# Substitutions in a minibinder against a Shewanella DksA/TraR zinc finger protein

The target is a zinc finger DksA/TraR C4-type domain-containing protein from Shewanella: MHNTQDKQQKLQQLELILRYELMRLIRDSLNATEIAQISMQTPLGQIIDYLPQVKLADTDIFTKLMKLDAAYCQLELGLYGLCSDCEMDIEPPRLIADPTEQRCTDCEQKFRREHRHELRLNH

The starting design is an 89-residue minibinder: SPDEELYRALLEEFNFYKRQVFQAQYLDDEVVVERKILGQGDDEEAYQRALDTFLALRIEHHDLFEILKPIYRRMEAADERIRRARAAQ

A model of the two together, with the target as the first chain:
């Protein structure tokens, strides 16, 4: 009862924060025509598809929106809180710190080792 | 019971697609980040290829999610009917 509603509410709170952060970013980065394509009501999936088209996919906000979308999908499918790589439970402290966490500690470390050069070059 | 047989069939189908959803989500993160990091700042053609790949993976993920949603909903409904039937016995 409370766990599913609590998770949904926490994701919705984060979404609002991220949408305000996004609106600040696009105001500073995009022209008026491009800004007009995104509002506070634009579906998250449309935003995720649009930001790479205006070269904003290398931003922290884009990564956070991707993880948020994944977390919503996982919640809807009964998969929330499972590591995407090994399907074991993600450690509760990791989910408390970031409710959209996708990997447990071990799998996150493995991912970072395997992609060290790619991730380190991300400005 | 018919509901137990239905639940098992749905679970099998769900597990088949579930792995692909996790895998697609993982690939989306890595492919987009890696390609942008590795070379797209100076190379519009490479950026366009990465963008095309990203949007294709987004479609694939969307399709898998749309397949899984009704399967999961039917699993939950069947599970609830099983629980109610057991409680009535």
């Amino acid at each position: 009862m409370h766990n599913t509603q609590d998770k949904q509410q926490k994701l919705q709170q984060l979404e609002l924060i991220l949408r305000y952060e996004l609106m600040r970013l696009i105001r500073d980065s995009l022209n008026a025509t491009e800004i007009a394509q995104i509002s506070m009501q634009t579906p998250l999936g449309q935003i995720i598809d649009y930001l790479p088209q205006v070269k904003l996919a290398d931003t922290d906000i884009f990564t956070k929106l991707m993880k948020l979308d994944a977390a919503y999908c996982q919640l809807e499918l009964g998969l929330y809180g499972l590591c995407s790589d090994c399907e074991m439970d993600i450690e509760p402290p990791r989910l408390i710190a970031d409710p959209t966490e996708q990997r447990c500690t071990d799998c996150e470390q493995k991912f970072r080792r395997e992609h060290r050069h790619e991730l380190r070059l991300n400005h | 019971s018919p509901d137990e047989e239905l639940y098992r069939a749905l679970l099998e189908e769900f597990n088949f697609y579930k792995r692909q959803v996790f895998q697609a989500q993982y690939l989306d993160d890595e492919v987009v980040v890696e390609r942008k990091i590795l070379g797209q700042g100076d190379d519009e053609e490479a950026y366009q290829r990465a963008l095309d790949t990203f949007l294709a993976l987004r479609i694939e993920h969307h399709d898998l999610f749309e397949i899984l949603k009704p399967i999961y909903r039917r699993m939950e409904a069947a599970d609830e009917r099983i629980r109610r039937a057991r409680a009535a016995q």

Binder helix 1 lies against target Leu77, Leu79, Ser84, Glu87 and Phe111. Helix 2 covers target Pro52, Phe62 and Met66, forms salt bridges with Asp49, Lys55 and Asp69, and also reaches Leu77. All structures and binding outcomes here come from computation rather than experiment. Each step is compared with the parent sequence, meaning the best design so far.

## Helix 1 beside target Leu77 and Leu79

Step 1 evaluates Pro2Glu with Val21Tyr, and the predicted effect is beneficial. Position 2 has no steady target contact in either form. Val21 also has none, whereas Tyr21 packs against target Leu77 and Leu79, suggesting that the larger side chain bridges a gap to this hydrophobic patch. The pose shifts as well: binder Arg19 and Gln25 gain hydrogen bonds to target Ser84, and Tyr26 leaves target Arg103. This step does not separate the two substitutions, and both carry forward.

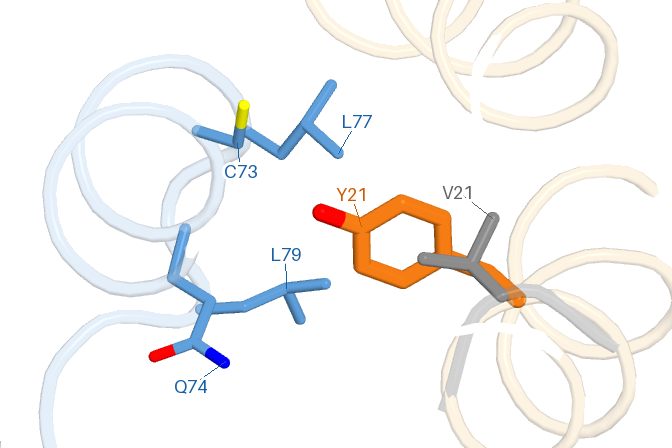
Val21Tyr near target Cys73, Gln74, Leu77 and Leu79, with the old side chain gray, the new one orange and target residues blue. These views use one predicted model apiece and draw its polar contacts as dashes; only those that persist from model to model count as bonds in the text.

## Helix 2 around target Pro52

Step 2 makes Leu51Tyr, and there is reason to expect neither stronger nor weaker binding. Tyrosine keeps leucine's packing against target Pro52 and Gln53 and adds hydrogen bonds to Gln53 and the Asp49 backbone. Losses elsewhere, including binder Leu55 against target Asp49, may offset these. The parent sequence stands.

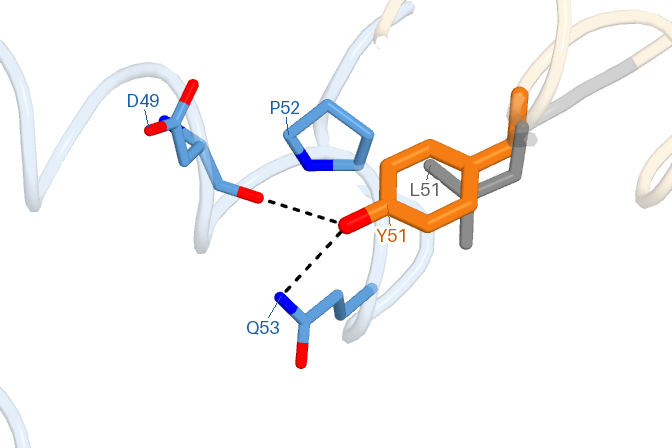
Leu51Tyr beside target Asp49, Pro52 and Gln53.

With Tyr47Met in step 3, the binder is predicted to grip about the same. Tyr47 hydrogen-bonds to the backbone of target Pro52 and rests on Lys55, while methionine holds no steady contact. The pose shifts, and binder Arg19 loses its salt bridge to target Glu87. The contacts do not explain why these losses cost so little. Tyr47 stays.

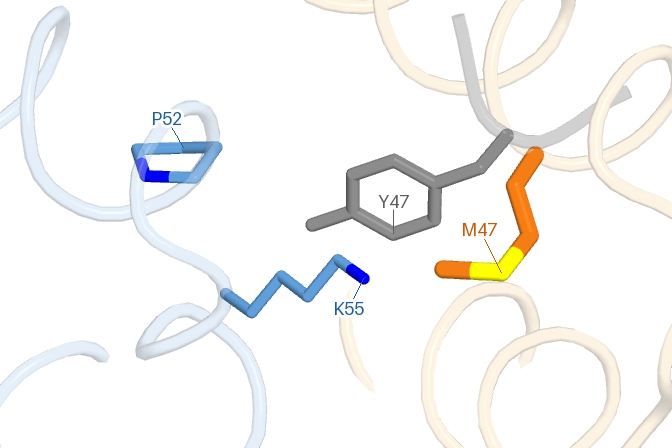
Tyr47Met beside target Pro52 and Lys55.

## Helix 1 near target Arg103 and Phe111

Swapping in Asp28Leu at step 4 leaves a stronger predicted binder. Asp28 forms a salt bridge with target Arg103 and packs against Phe111, but also sits near the like charge of Glu108. In the shifted pose, Leu28 only grazes target Met66. Binder Tyr26 gains packing against target Asp85 and Phe111 and a hydrogen bond to Glu114, while binder Arg19 loses target Ser84 and Glu87. The benefit plausibly comes from relieved repulsion and a reseated helix more than from leucine's own packing. Asp28Leu joins the parent sequence.

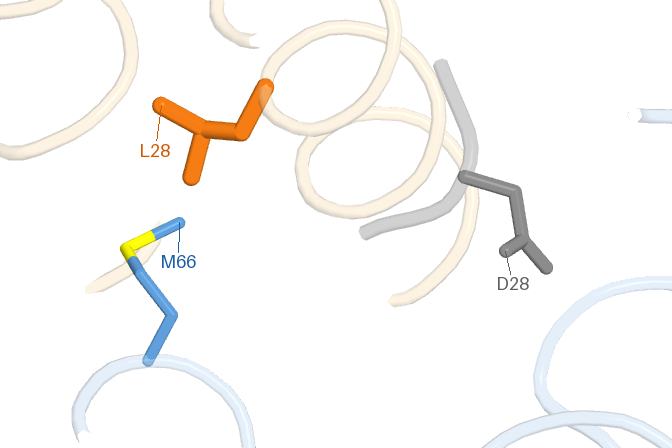
Asp28Leu near target Met66, with the old binder laid onto the new pose.

## Target Glu87 and Met66, and the binder's N terminus

Step 5 alters the binder by Lys18His and Phe54Met, and its modelled grip loosens. His18 keeps the packing against target Leu79 and Glu87 but replaces the salt bridge to Glu87 with a hydrogen bond, as fits a mostly uncharged side chain. Met54 retains target Pro52 and Phe62 but loses Met66. Either change, or their combination, could be responsible, and neither is kept.

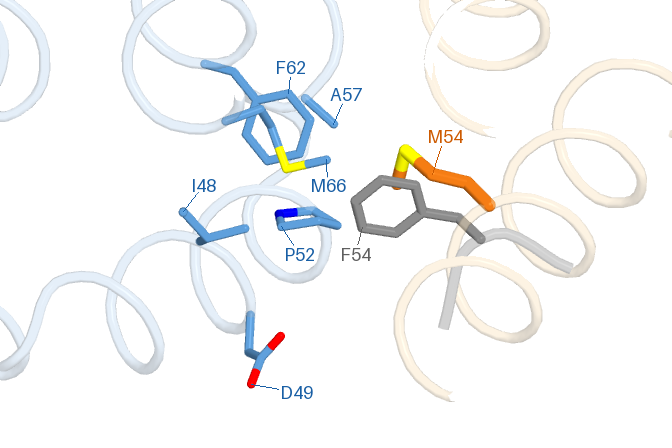
Phe54Met among target Ile48, Asp49, Pro52, Ala57, Phe62 and Met66.

Step 6 evaluates the reversion Glu2Pro, and the computed effect is inconsequential. Neither residue contacts the target steadily, which points to Val21Tyr as the likely source of the gain in step 1. The parent sequence keeps Glu2.

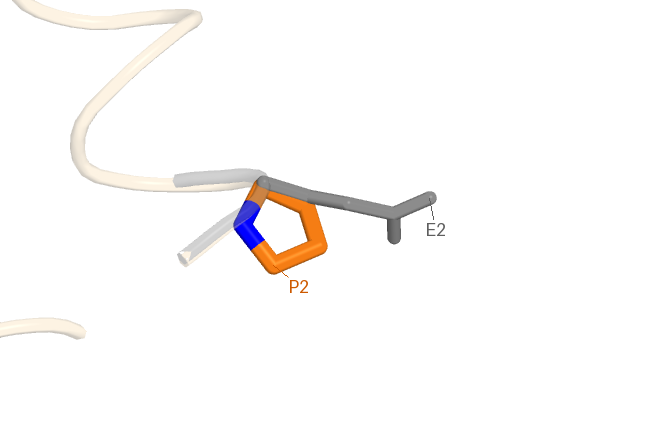
Glu2Pro, with no target residue close enough to draw.

## Helix 2 from target Leu77 to Asp49

Step 7 makes Tyr72Val, which is expected to leave binding neither stronger nor weaker. Tyrosine covers target Leu77 and Gly78, while valine reaches only Leu77, so the ring's extra reach appears dispensable. The substitution is not adopted.

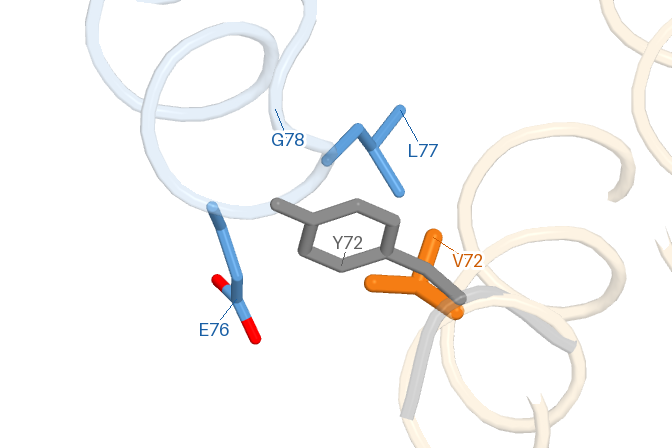
Tyr72Val beside target Glu76, Leu77 and Gly78.

With Arg58Pro in step 8, the binder is predicted to grip far worse. Arg58 forms salt bridges with target Asp49 and Asp69, hydrogen-bonds to the Gly45 backbone and lies against Ile48. The variant cannot be placed reliably on the target, so its contacts are unknown. Proline lacks the backbone amide hydrogen that a helix relies on, and it probably distorts helix 2 besides removing the arginine's interactions. Arg58 stays.

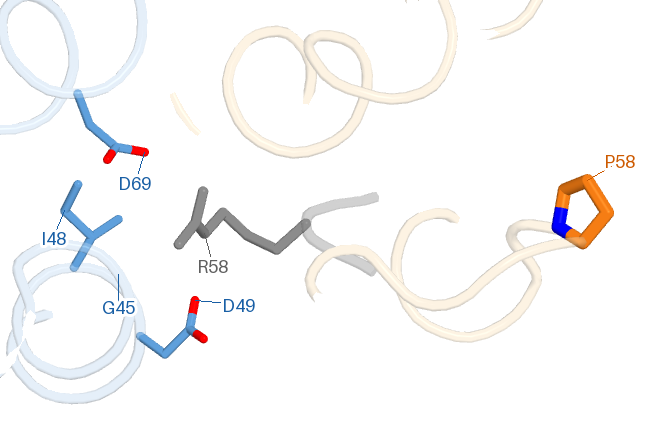
Arg58Pro laid onto the earlier design's pose, near target Gly45, Ile48, Asp49 and Asp69.

Swapping in Tyr47His and Arg58Ser at step 9 leaves an equally good predicted binder. His47 gives up target Pro52 and Lys55, and Ser58 replaces the arginine's network with a hydrogen bond to target Asp49. Since the salt bridges can go without evident cost here, backbone disruption is the likelier explanation for the proline result. The parent sequence is unchanged.

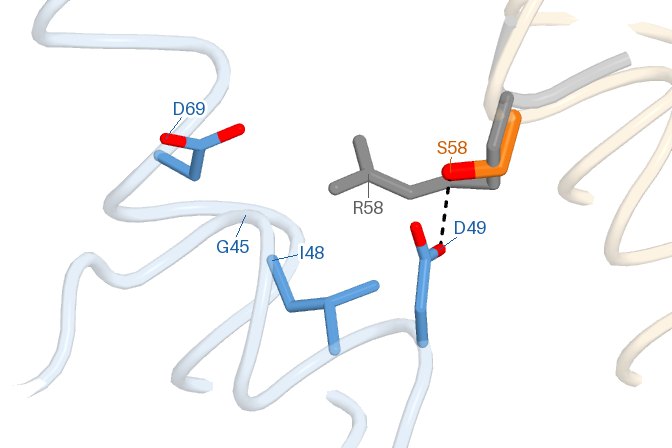
Arg58Ser near target Gly45, Ile48, Asp49 and Asp69.

## Helix 1 from target Gln74 to Leu119

Step 10 alters the binder by Tyr21Leu, and its modelled grip stays as it was. In the current parent sequence, Tyr21 only brushes target Ala70, Cys73, Gln74 and Leu77. Leucine brushes Leu77 alone, so the aromatic ring seems unnecessary in this pose. Tyr21 remains.

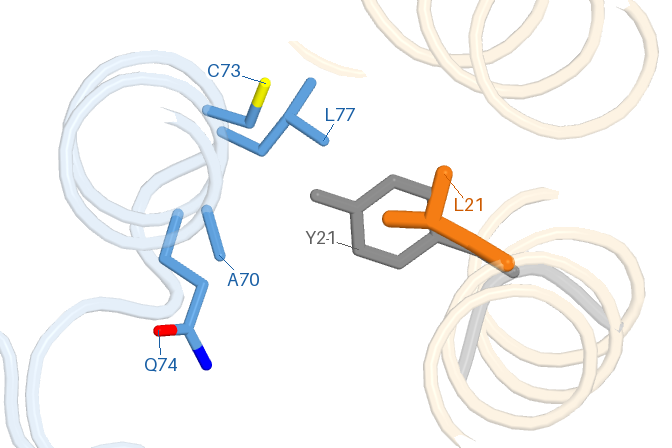
Tyr21Leu near target Ala70, Cys73, Gln74 and Leu77.

Step 11 evaluates Tyr26Arg, and the predicted effect is negligible. Arginine keeps the packing against target Asp85, loses Phe111 and the hydrogen bond to Glu114, and bonds instead to the Ser84 backbone. The exchange may roughly balance, and it is not carried forward.

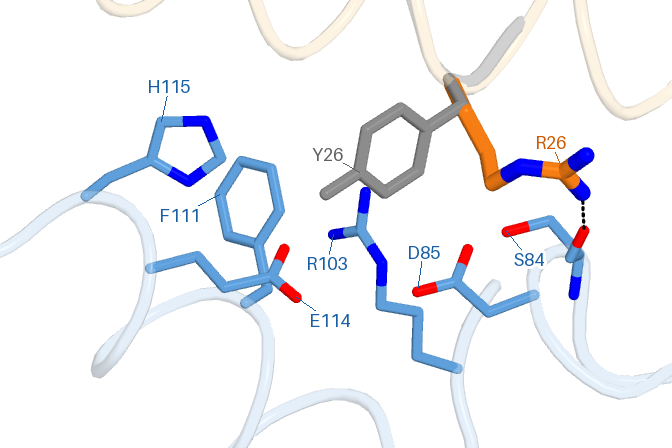
Tyr26Arg among target Ser84, Asp85, Arg103, Phe111, Glu114 and His115.

Step 12 combines Tyr21His and Val33Leu, and there is reason to expect little change in binding. Like tyrosine, His21 skims target Cys73, Gln74 and Leu77. Leu33 keeps valine's contacts with target Phe111 and Leu119 and trades Glu118 for His115, suggesting room for either aliphatic side chain. Neither substitution is kept.

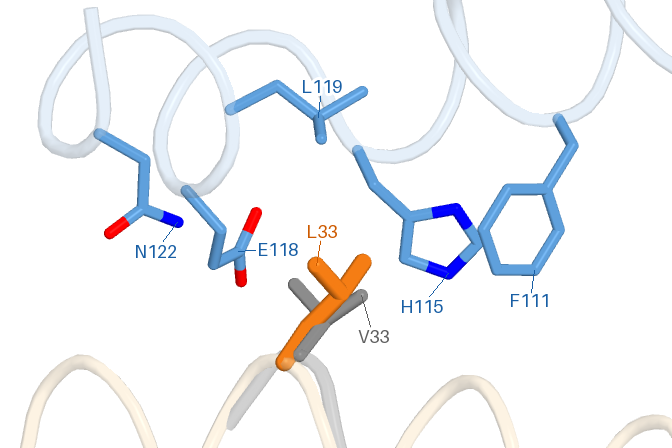
Val33Leu among target Phe111, His115, Glu118, Leu119 and Asn122.

## The helix 2 face and the target Leu77 patch

With Phe54Glu in step 13, the binder is predicted to hold the target about as well. Phenylalanine packs against target Pro52, Phe62 and Met66, whereas glutamate makes only glancing contact with the latter two. A charge is a poor match for this nonpolar patch, but new packing elsewhere, including binder Leu28 against target Met66, may compensate. This tolerance hints that Lys18His contributes to the loss in step 5, although it is never tested alone. Phe54 stays.

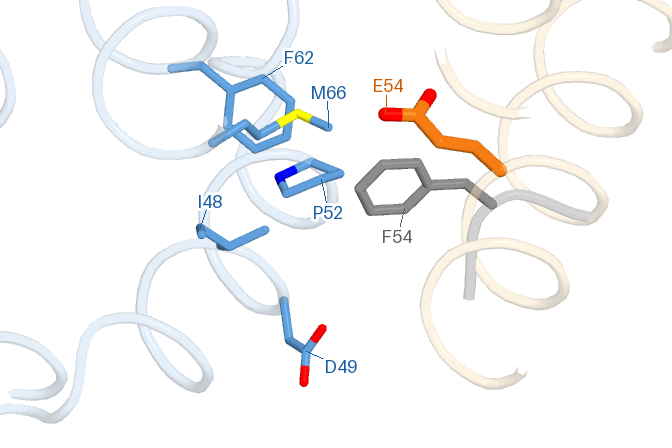
Phe54Glu among target Ile48, Asp49, Pro52, Phe62 and Met66.

Swapping in Leu55Thr and Tyr72Glu at step 14 leaves predicted binding about equal. Thr55 loses leucine's contact with target Asp49, and Glu72 keeps target Leu77 but not Gly78. Both lost contacts appear peripheral, and the parent sequence stands.

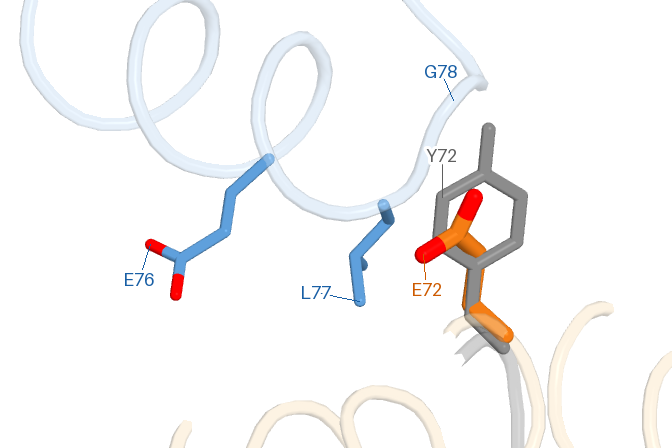
Tyr72Glu beside target Glu76, Leu77 and Gly78.

Step 15 alters the binder by Leu55Arg, and its computed grip is essentially unchanged. Leucine rests on target Asp49, but arginine forms no salt bridge there and only grazes target Gln53. A nearby opposite charge evidently does not guarantee pairing. Leu55 remains.

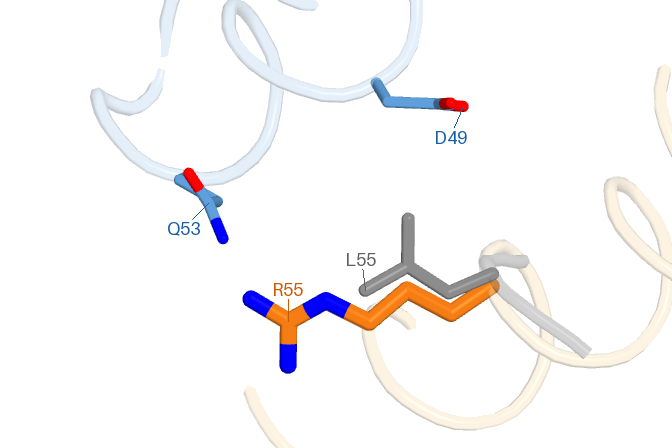
Leu55Arg near target Asp49 and Gln53.

Step 16 evaluates Tyr21Leu with Tyr72Ala, and the predicted effect is inconsequential. Leu21 retains only a light touch on target Leu77, and Ala72 still packs against that residue while losing Gly78. Neither ring seems required, perhaps because binder Phe65 and Leu68 also cover target Leu77. Both tyrosines stay.

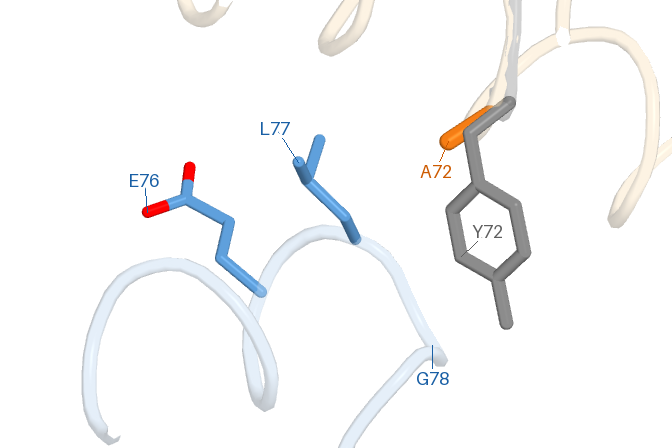
Tyr72Ala beside target Glu76, Leu77 and Gly78.

Step 17 pairs Lys69Arg with Ala88Arg, and binding is expected to be neither stronger nor weaker. Position 69 moves from packing against target Leu77 to a salt bridge with Glu76, while position 88 has no steady contact before or after. The new charge pair may merely replace the lost packing. Neither substitution is adopted.

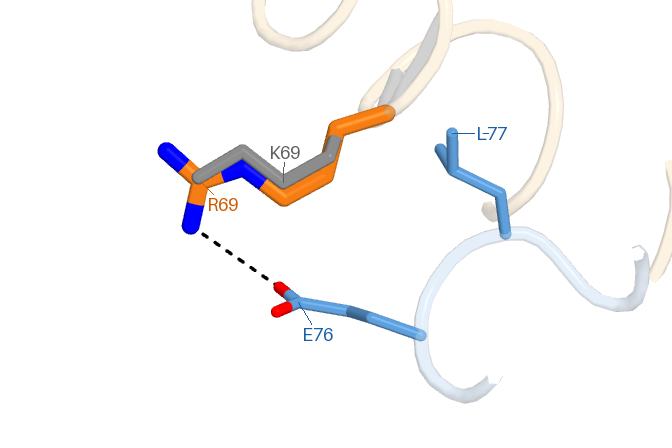
Lys69Arg beside target Glu76 and Leu77.

With Tyr21Phe and Ala77Glu in step 18, the modelled grip is about the same. Phe21 packs against target Leu77, which tyrosine only brushes, but binder Lys69 leaves that residue and Gln25 loses its hydrogen bond to target Gln74. These changes may cancel. Binder position 77 makes no steady contact in either form, and the parent sequence stands.

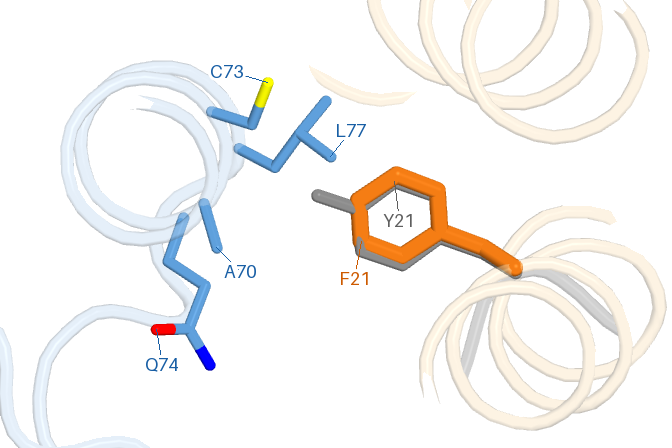
Tyr21Phe near target Ala70, Cys73, Gln74 and Leu77.

## The edge at the target's C terminus

Swapping in Gln40Asn at step 19 leaves an equally good predicted binder. Gln40 just reaches target Leu121 and Asn122, and the shorter asparagine has no steady contact, so there is probably little to lose. Gln40 stays.

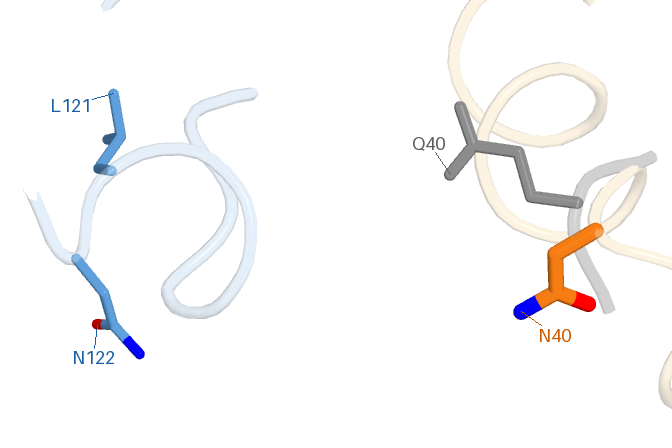
Gln40Asn near target Leu121 and Asn122.

## The whole interface

The best design carries Pro2Glu, Val21Tyr and Asp28Leu, has a confidently modelled interface and is predicted to bind far better than the start: SEDEELYRALLEEFNFYKRQYFQAQYLLDEVVVERKILGQGDDEEAYQRALDTFLALRIEHHDLFEILKPIYRRMEAADERIRRARAAQ

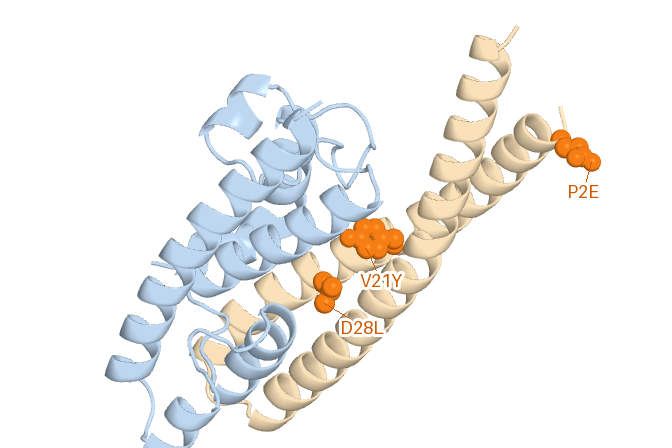
The final complex, with the target pale blue, the binder pale orange and side chains that differ from the start as orange spheres.

The predictions favor two intact helices that cover the target's nonpolar patches. Binder Phe14, Phe22, Phe65 and Leu68 supply hydrophobic side chains around target Leu77 and Leu79. Binder Gln25 hydrogen-bonds to target Gln74 and Gln102, and binder Asp29 pairs with target Arg103. These positions are not varied, so their importance is inferred from contacts alone.

Among the varied positions, the predictions favor leucine over aspartate at 28 and probably a side chain larger than valine at 21, where variants with tyrosine, leucine, histidine and phenylalanine fare alike. Valine or leucine suits position 33 against target Phe111 and Leu119, and lysine is the safer choice at 18, opposite target Glu87. Positions 26, 40, 47, 51, 55, 69 and 72 tolerate the replacements tried without predicted gain, as do 54 with glutamate and 58 with serine. The predictions disfavor Lys18His combined with Phe54Met and, most strongly, proline at 58 within helix 2.